The target is an IPT/TIG domain-containing protein from Streptomyces.

Target sequence: MANEGDPNPELIRLDPPSGSVDGGQQVTVHGNHLQYVVDLYFDHDAAIIKEQTATTLVAITPAHSDGVVWVHAQSNGDGYSTPLRYRYNSG

Starting minibinder sequence: PSPIRAALERVRRKGPNNAKANGVTPSFLRRMLAFLEEEIEESGDPDAKELYRILKAMLEELEQ

Predicted starting complex, target first:
């Protein structure tokens, strides 16, 4: 129902907020306007998006080195999300 | 470029006085402002400061 450009996605919470450096794990993103997301990035690496609604987005994490990274999304119309932090653990 | 620098460039391109063109709502703005406050405090990033100033003005305008 947008009469203007589509609203930018809001990323509110990651569940779980951490995971293995190996990647390949499922993370649910809770937020708003997630139906418009085209790409989801953990640092500079794209996640695989499995399911997507206005308020939830299910993704498979990429591999990454140990540490905290920013997670953000890009949407159509040159849109950008609020970022979140995700912790990669080497175990 | 960092996500903050990229966001600043997008805001400037779409019009820093035009919340609708930027696709931002008060909810989005409050969340982004909170994130930027942390980054400014931790790093003093001038791009974060500039983006904060622009987005805060948008939020104030929307809530008049």
């Amino acid at each position: 129902m947008a009469n203007e450009g589509d609203p930018n996605p809001e990323l509110i919470r990651l569940d779980p907020p951490s995971g293995s450096v190996d990647g390949g794990q499922q993370v649910t993103v809770h937020g708003n306007h997630l139906q418009y997301v085209v790409d989801l990035y953990f640092d500079h690496d794209a996640a695989i998006i499995k399911e997507q609604t206005a308020t939830t987005l299910v993704a498979i994490t990429p591999a990454h080195s140990d540490g905290v990274v920013w997670v953000h999304a890009q949407s159509n119309g040159d849109g950008y999300s609020t970022p979140l932090r995700y912790r990669y653990n080497s175990g | 470029p960092s996500p903050i620098r990229a966001a600043l460039e997008r805001v400037r391109r779409k019009g820093p006085n035009n919340a609708k063109a930027n696709g931002v709502t008060p909810s989005f703005l409050r969340r982004m402002l909170a994130f930027l406050e942390e980054e400014i405090e931790e790093s003093g990033d001038p791009d974060a400061k500039e983006l904060y100033r622009i987005l805060k003005a948008m939020l104030e305008e929307l809530e008049q």

All structures and effects on binding are computed estimates, presumably reasonable but not measured.

Trial 1 introduces M32Y in the binder's second helix, and the predicted interaction with the target strengthens. Tyrosine rests against the same target residues as methionine, Y80, T82 and P83, while binder N22 gains a hydrogen bond to target Y80. A rigid aromatic ring plausibly suits this tyrosine and proline surface better than a flexible chain. M32Y is carried forward.

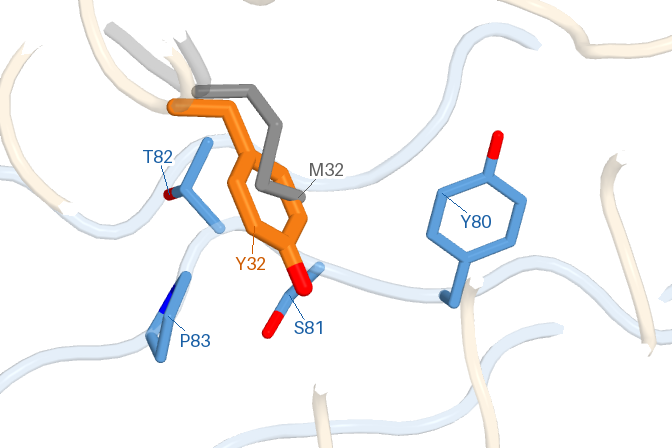
M32Y beside target Y80, S81, T82 and P83, with the old side chain in gray, the new one in orange and target residues in blue. Here and below, any dashes link polar atoms that lie close in one sampled model; some don't hold up in repeat predictions, and the text doesn't count them.

Trial 2 places A7L in the first helix, and modelled binding is much weaker than for the best design so far. Leucine touches target Y80, as alanine does, but binder V11 loses Y80, and binder K14 loses its packing and backbone hydrogen bond with target D78. The branched side chain may fit Y80 awkwardly and displace the neighboring turns. Alanine stays.

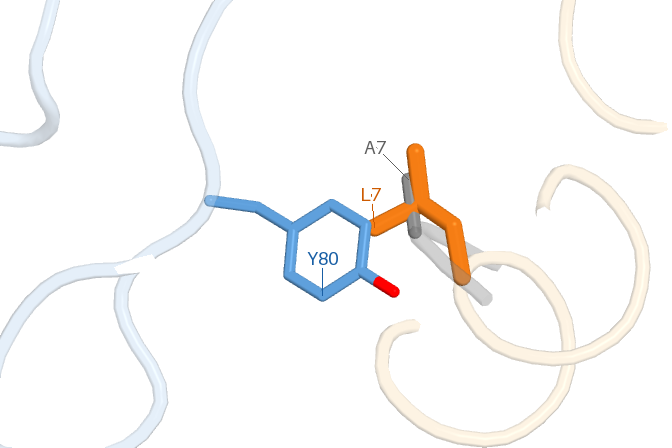
A7L and target Y80.

Trial 3 tests E42A in the second helix, and the computed effect on binding is essentially null. Neither glutamate nor alanine holds a lasting contact with the target, which probably explains why the charge is dispensable. The mutation is not adopted.

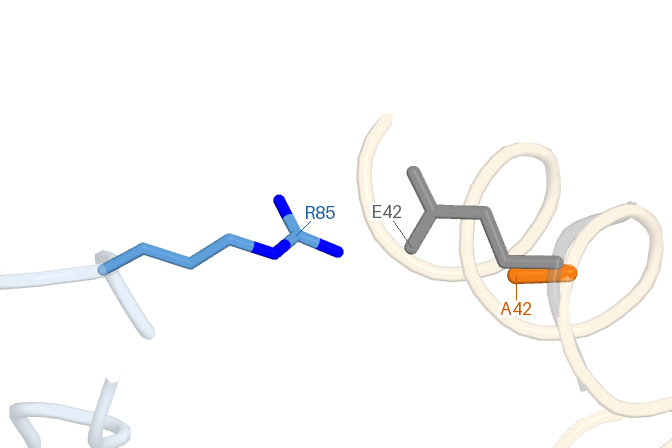
E42A and target R85.

In trial 4, the R31M variant's predicted affinity is far lower than that of the best design so far. In the second helix, arginine forms a salt bridge with target E10 and lies against target I12 and T82. Methionine still touches E10 and T82 but gives up I12 and cannot pair with the charge. Binder N22 also loses its hydrogen bond to target Y80, and binder F35 its contact with target R85. A new salt bridge from binder E42 to R85 apparently does not compensate, and arginine is retained.

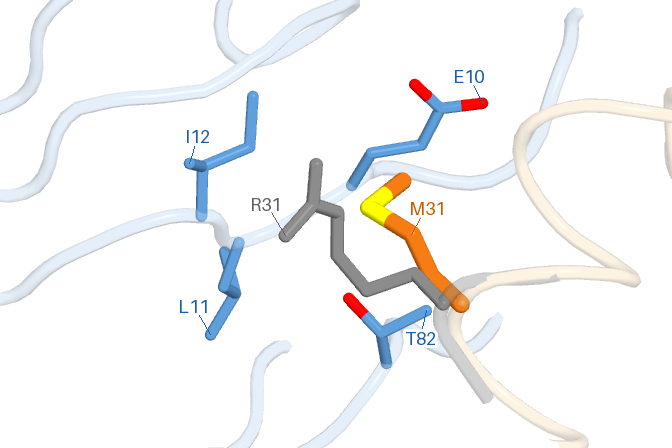
R31M with target E10, L11, I12 and T82.

Trial 5, P3R at the start of the first helix, is a large predicted loss for binding. Proline sits against the rings of target W70 and H72, whereas the arginine variant has no reliably placed complex, so its contacts cannot be read. A long, charged side chain may be a poor substitute for a compact ring on this aromatic surface. Proline remains.

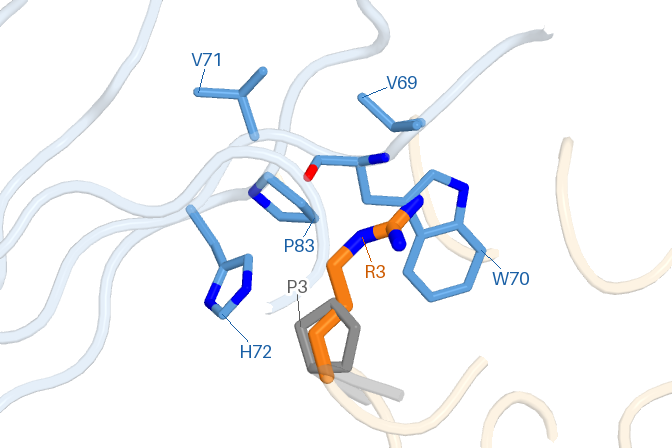
P3R, overlaid on the earlier design's pose, with target W70, H72 and P83.

With F35L in the second helix, trial 6 is predicted to engage the target better than the best design so far. Phenylalanine contacts target W70, P83, L84 and R85, and leucine keeps only W70 and P83. Binder P3 gains target P83, while binder S2 and I4 lose W70 and binder Y32 loses target Y80. The lost contacts do not account for the improvement, though the smaller side chain may let the helices settle more comfortably. F35L is carried forward with M32Y.

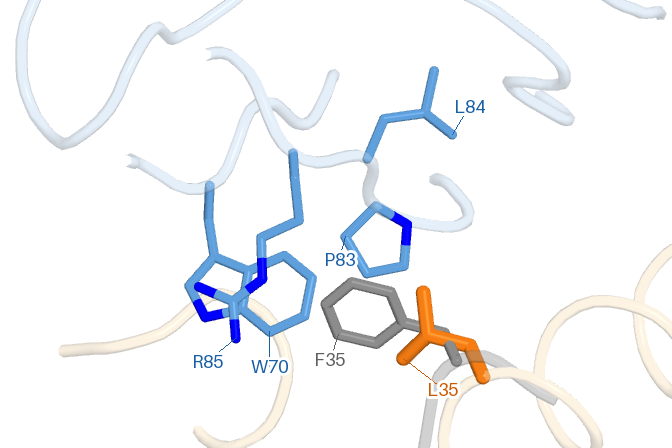
F35L with target W70, P83, L84 and R85.

Once P3Y is introduced in trial 7, the modelled interaction weakens sharply. The proline now contacts target W70, H72 and P83, but with tyrosine the binder's position on the target becomes uncertain. An aromatic partner for these rings is chemically reasonable, so the problem may be its bulk or the loss of proline's backbone constraint. The mutation is discarded.

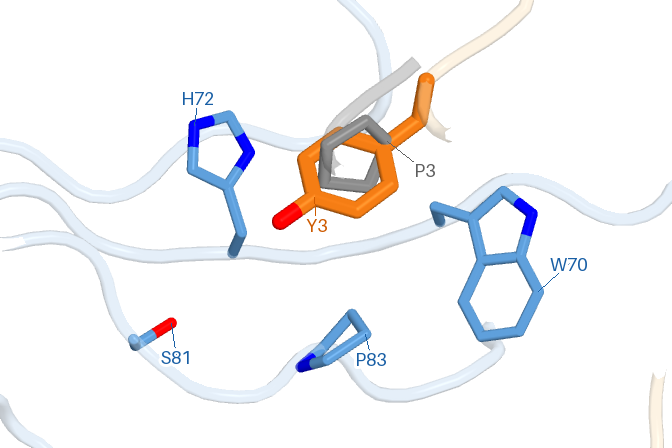
P3Y with target W70, H72, S81 and P83.

With R31F in place in trial 8, predicted binding is much weaker than for the best design so far. Phenylalanine preserves the packing on target I12 and T82 and reaches target L84, but the salt bridge to target E10 disappears. E10 instead gains hydrogen bonds from binder T25 and the backbone of binder F28. These bonds and the added hydrophobic contact seem unable to replace the charge pair, so arginine stays.

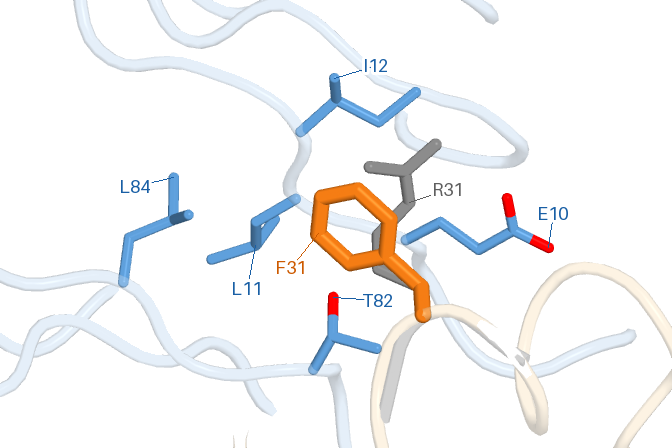
R31F with target E10, I12, T82 and L84.

Trial 9 repeats P3R, now in the design carrying F35L, and its computed effect is strongly unfavorable. In place of proline's fit against target W70, H72 and P83, there is again no dependable binding arrangement. Arginine thus appears unsuitable with either residue at binder position 35, and it is not kept.

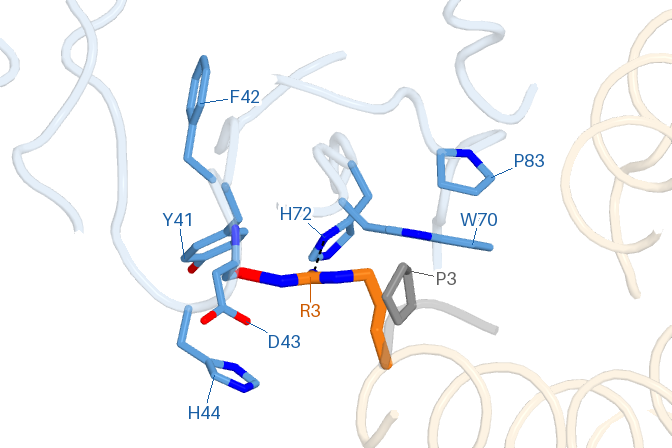
P3R with target D43, H44, W70, H72 and P83.

In trial 10, the P3F variant's expected affinity is far below that of the best design so far. Phenylalanine touches the same target residues as proline, W70, H72 and P83, and the only loss elsewhere is the packing of binder R31 against target E10. The contacts explain little of so large a drop. Together with the arginine and tyrosine results, it suggests that proline's small size or its shaping of the helix start matters. Proline is retained.

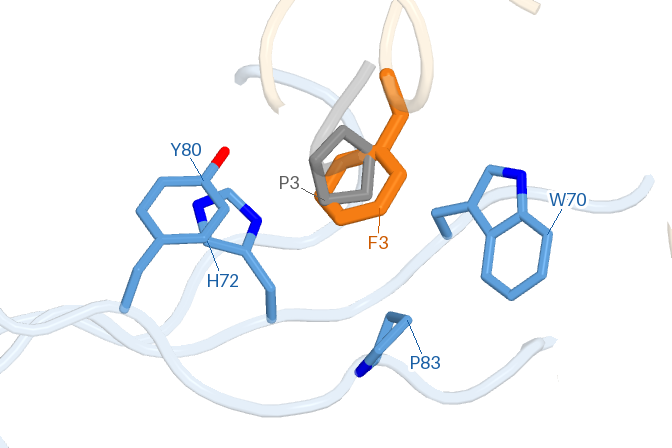
P3F with target W70, H72, Y80 and P83.

Trial 11, R31K, amounts to a large loss for predicted binding. Lysine keeps the positive charge but contacts only target I12, forfeiting target T82 and the salt bridge to target E10, although the backbone of binder F28 gains a hydrogen bond to E10. Charge alone seems insufficient, and arginine's longer reach and broad guanidinium group are probably needed to span this site. The mutation is dropped.

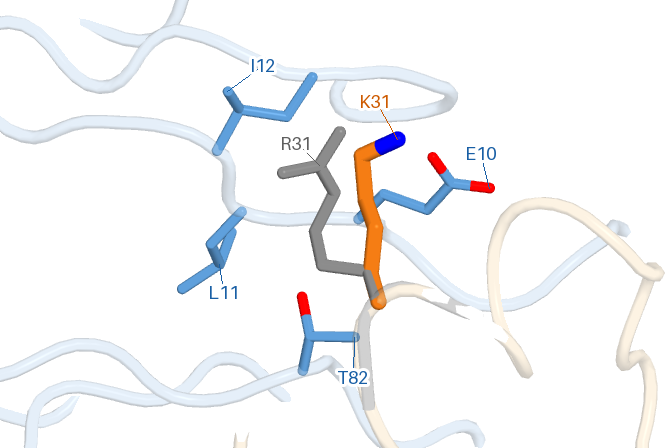
R31K with target E10, I12 and T82.

With E39G in the second helix, trial 12 is modelled to engage the target far worse than the best design so far. Glutamate forms a salt bridge with target R85, whereas glycine only grazes R85 and target W70. The first helix also changes its contacts: binder P1, P3 and I4 gain target H44, D43 and W70, respectively, while P3 loses target P83, binder A7 loses target Y80, and binder K14 loses its hydrogen bond to the target D78 backbone. Removing a charged anchor and adding a residue that loosens helices may both contribute. Glutamate stays.

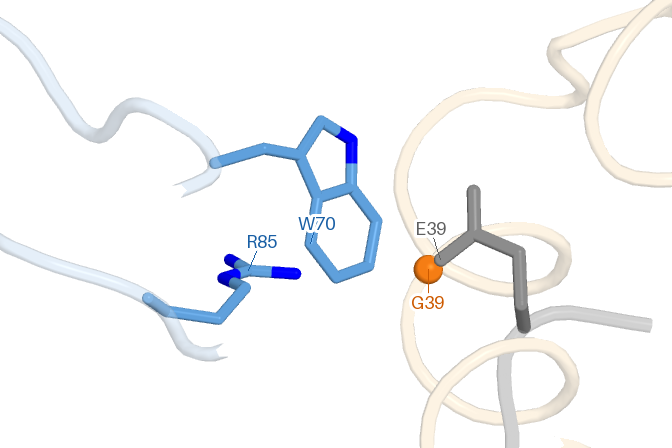
E39G with target W70 and R85.

Once R31N is introduced in trial 13, the predicted interaction weakens. Asparagine hydrogen-bonds to target E10, but it is neutral and short, and the salt bridge and the packing on target I12 and T82 are lost. The direct polar link to E10 may explain why the penalty is milder than with methionine, phenylalanine or lysine. Arginine is again retained.

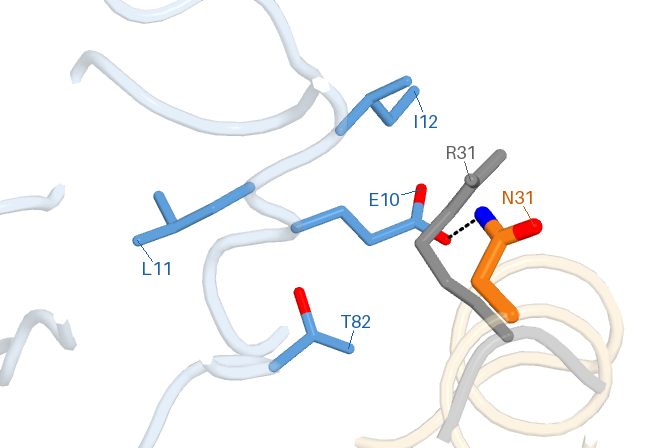
R31N with target E10, I12 and T82.

With A7F in place in trial 14, computed binding is stronger than for the best design so far. Phenylalanine, like alanine, lies against target Y80. Binder A6 gains contact with Y80, binder K14 forms a salt bridge with target D78, and the binder F28 backbone hydrogen-bonds to target E10. In exchange, binder R10 loses its packing on D78, binder V11 loses Y80, and K14 loses a hydrogen bond to the target G77 backbone. Since leucine fares poorly here, albeit in an earlier design, the benefit plausibly comes from a flat ring meeting the tyrosine rather than from bulk alone. A7F is carried forward.

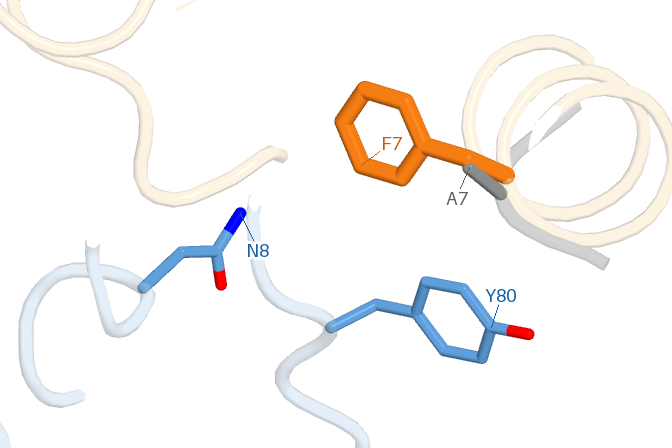
A7F with target N8 and Y80.

Trial 15 tests R10H in the first helix, and its predicted effect on binding is unfavorable. Arginine forms a salt bridge with target D78 and rests on target Y80. Histidine touches both and hydrogen-bonds to the D78 backbone, but, being shorter and mostly neutral, makes no salt bridge. Binder R13 also loses its salt bridge to D78, and binder K14 its packing and hydrogen bond there, suggesting that these basic residues work as a group. The mutation is not adopted.

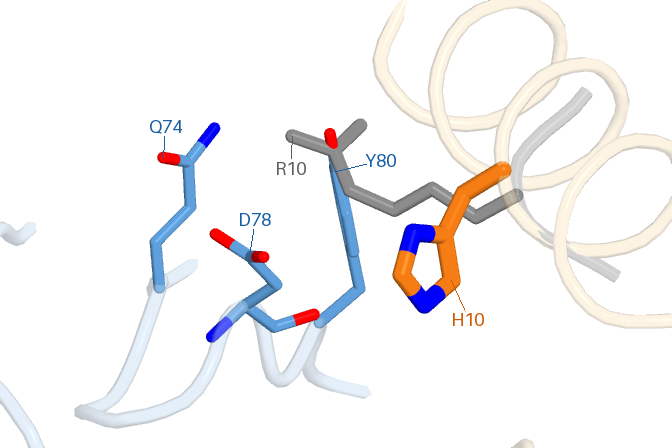
R10H with target Q74, D78 and Y80.

In trial 16, the G23Y variant's modelled affinity is far lower than that of the best design so far. This residue, in the loop between the helices, keeps its backbone hydrogen bond to the backbone of target N8, and the new ring touches target G5. However, the binder F28 backbone loses its hydrogen bond to target E10. The contacts only partly explain the drop, and the loop may need a conformation that glycine adopts more easily. Glycine stays.

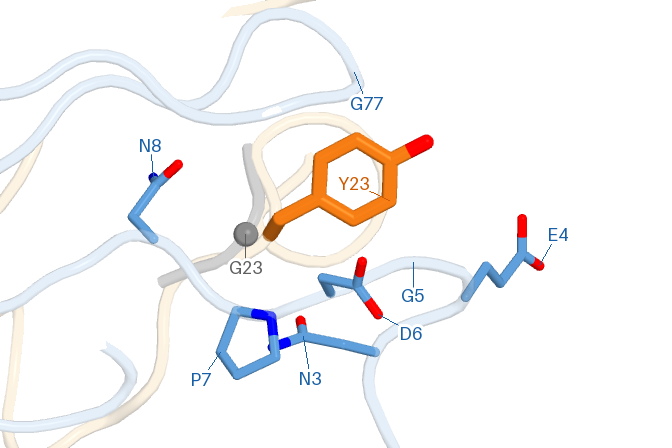
G23Y with target G5, P7 and N8.

The best design overall combines M32Y, F35L and A7F. It is predicted to bind far better than the starting design, with a confidently modelled interface.

Final sequence: PSPIRAFLERVRRKGPNNAKANGVTPSFLRRYLALLEEEIEESGDPDAKELYRILKAMLEELEQ

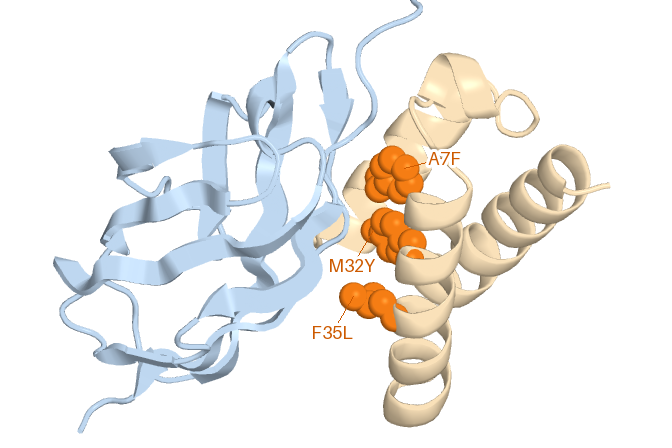
The final complex, with the target in pale blue, the binder in pale orange and the side chains changed by A7F, M32Y and F35L as orange spheres.

The predictions favor a binder that covers the target's W70, H72, Y80, T82 and P83 with closely fitted, largely nonpolar side chains. This means proline at binder position 3 against W70 and H72, phenylalanine at 7 against Y80, tyrosine at 32 over T82 and P83, and leucine at 35 against W70 and P83. Around this patch they favor complementary charges: binder R31 for target E10, binder E39 for target R85, and binder R10, alongside R13 and K14, for target D78. Glycine is preferred to tyrosine at binder position 23, where the loop bonds to target N8. Binder N22, S27 and F28 also hold target N8 or E10, although their own substitution is untested, and position 42 appears to contribute little.

The predictions disfavor large side chains at binder positions 3 and 23, leucine at 7, histidine at 10, glycine at 39 and every tested replacement for arginine at 31, including lysine. Shape and well-placed charge appear to matter more to this target than added bulk or added contacts.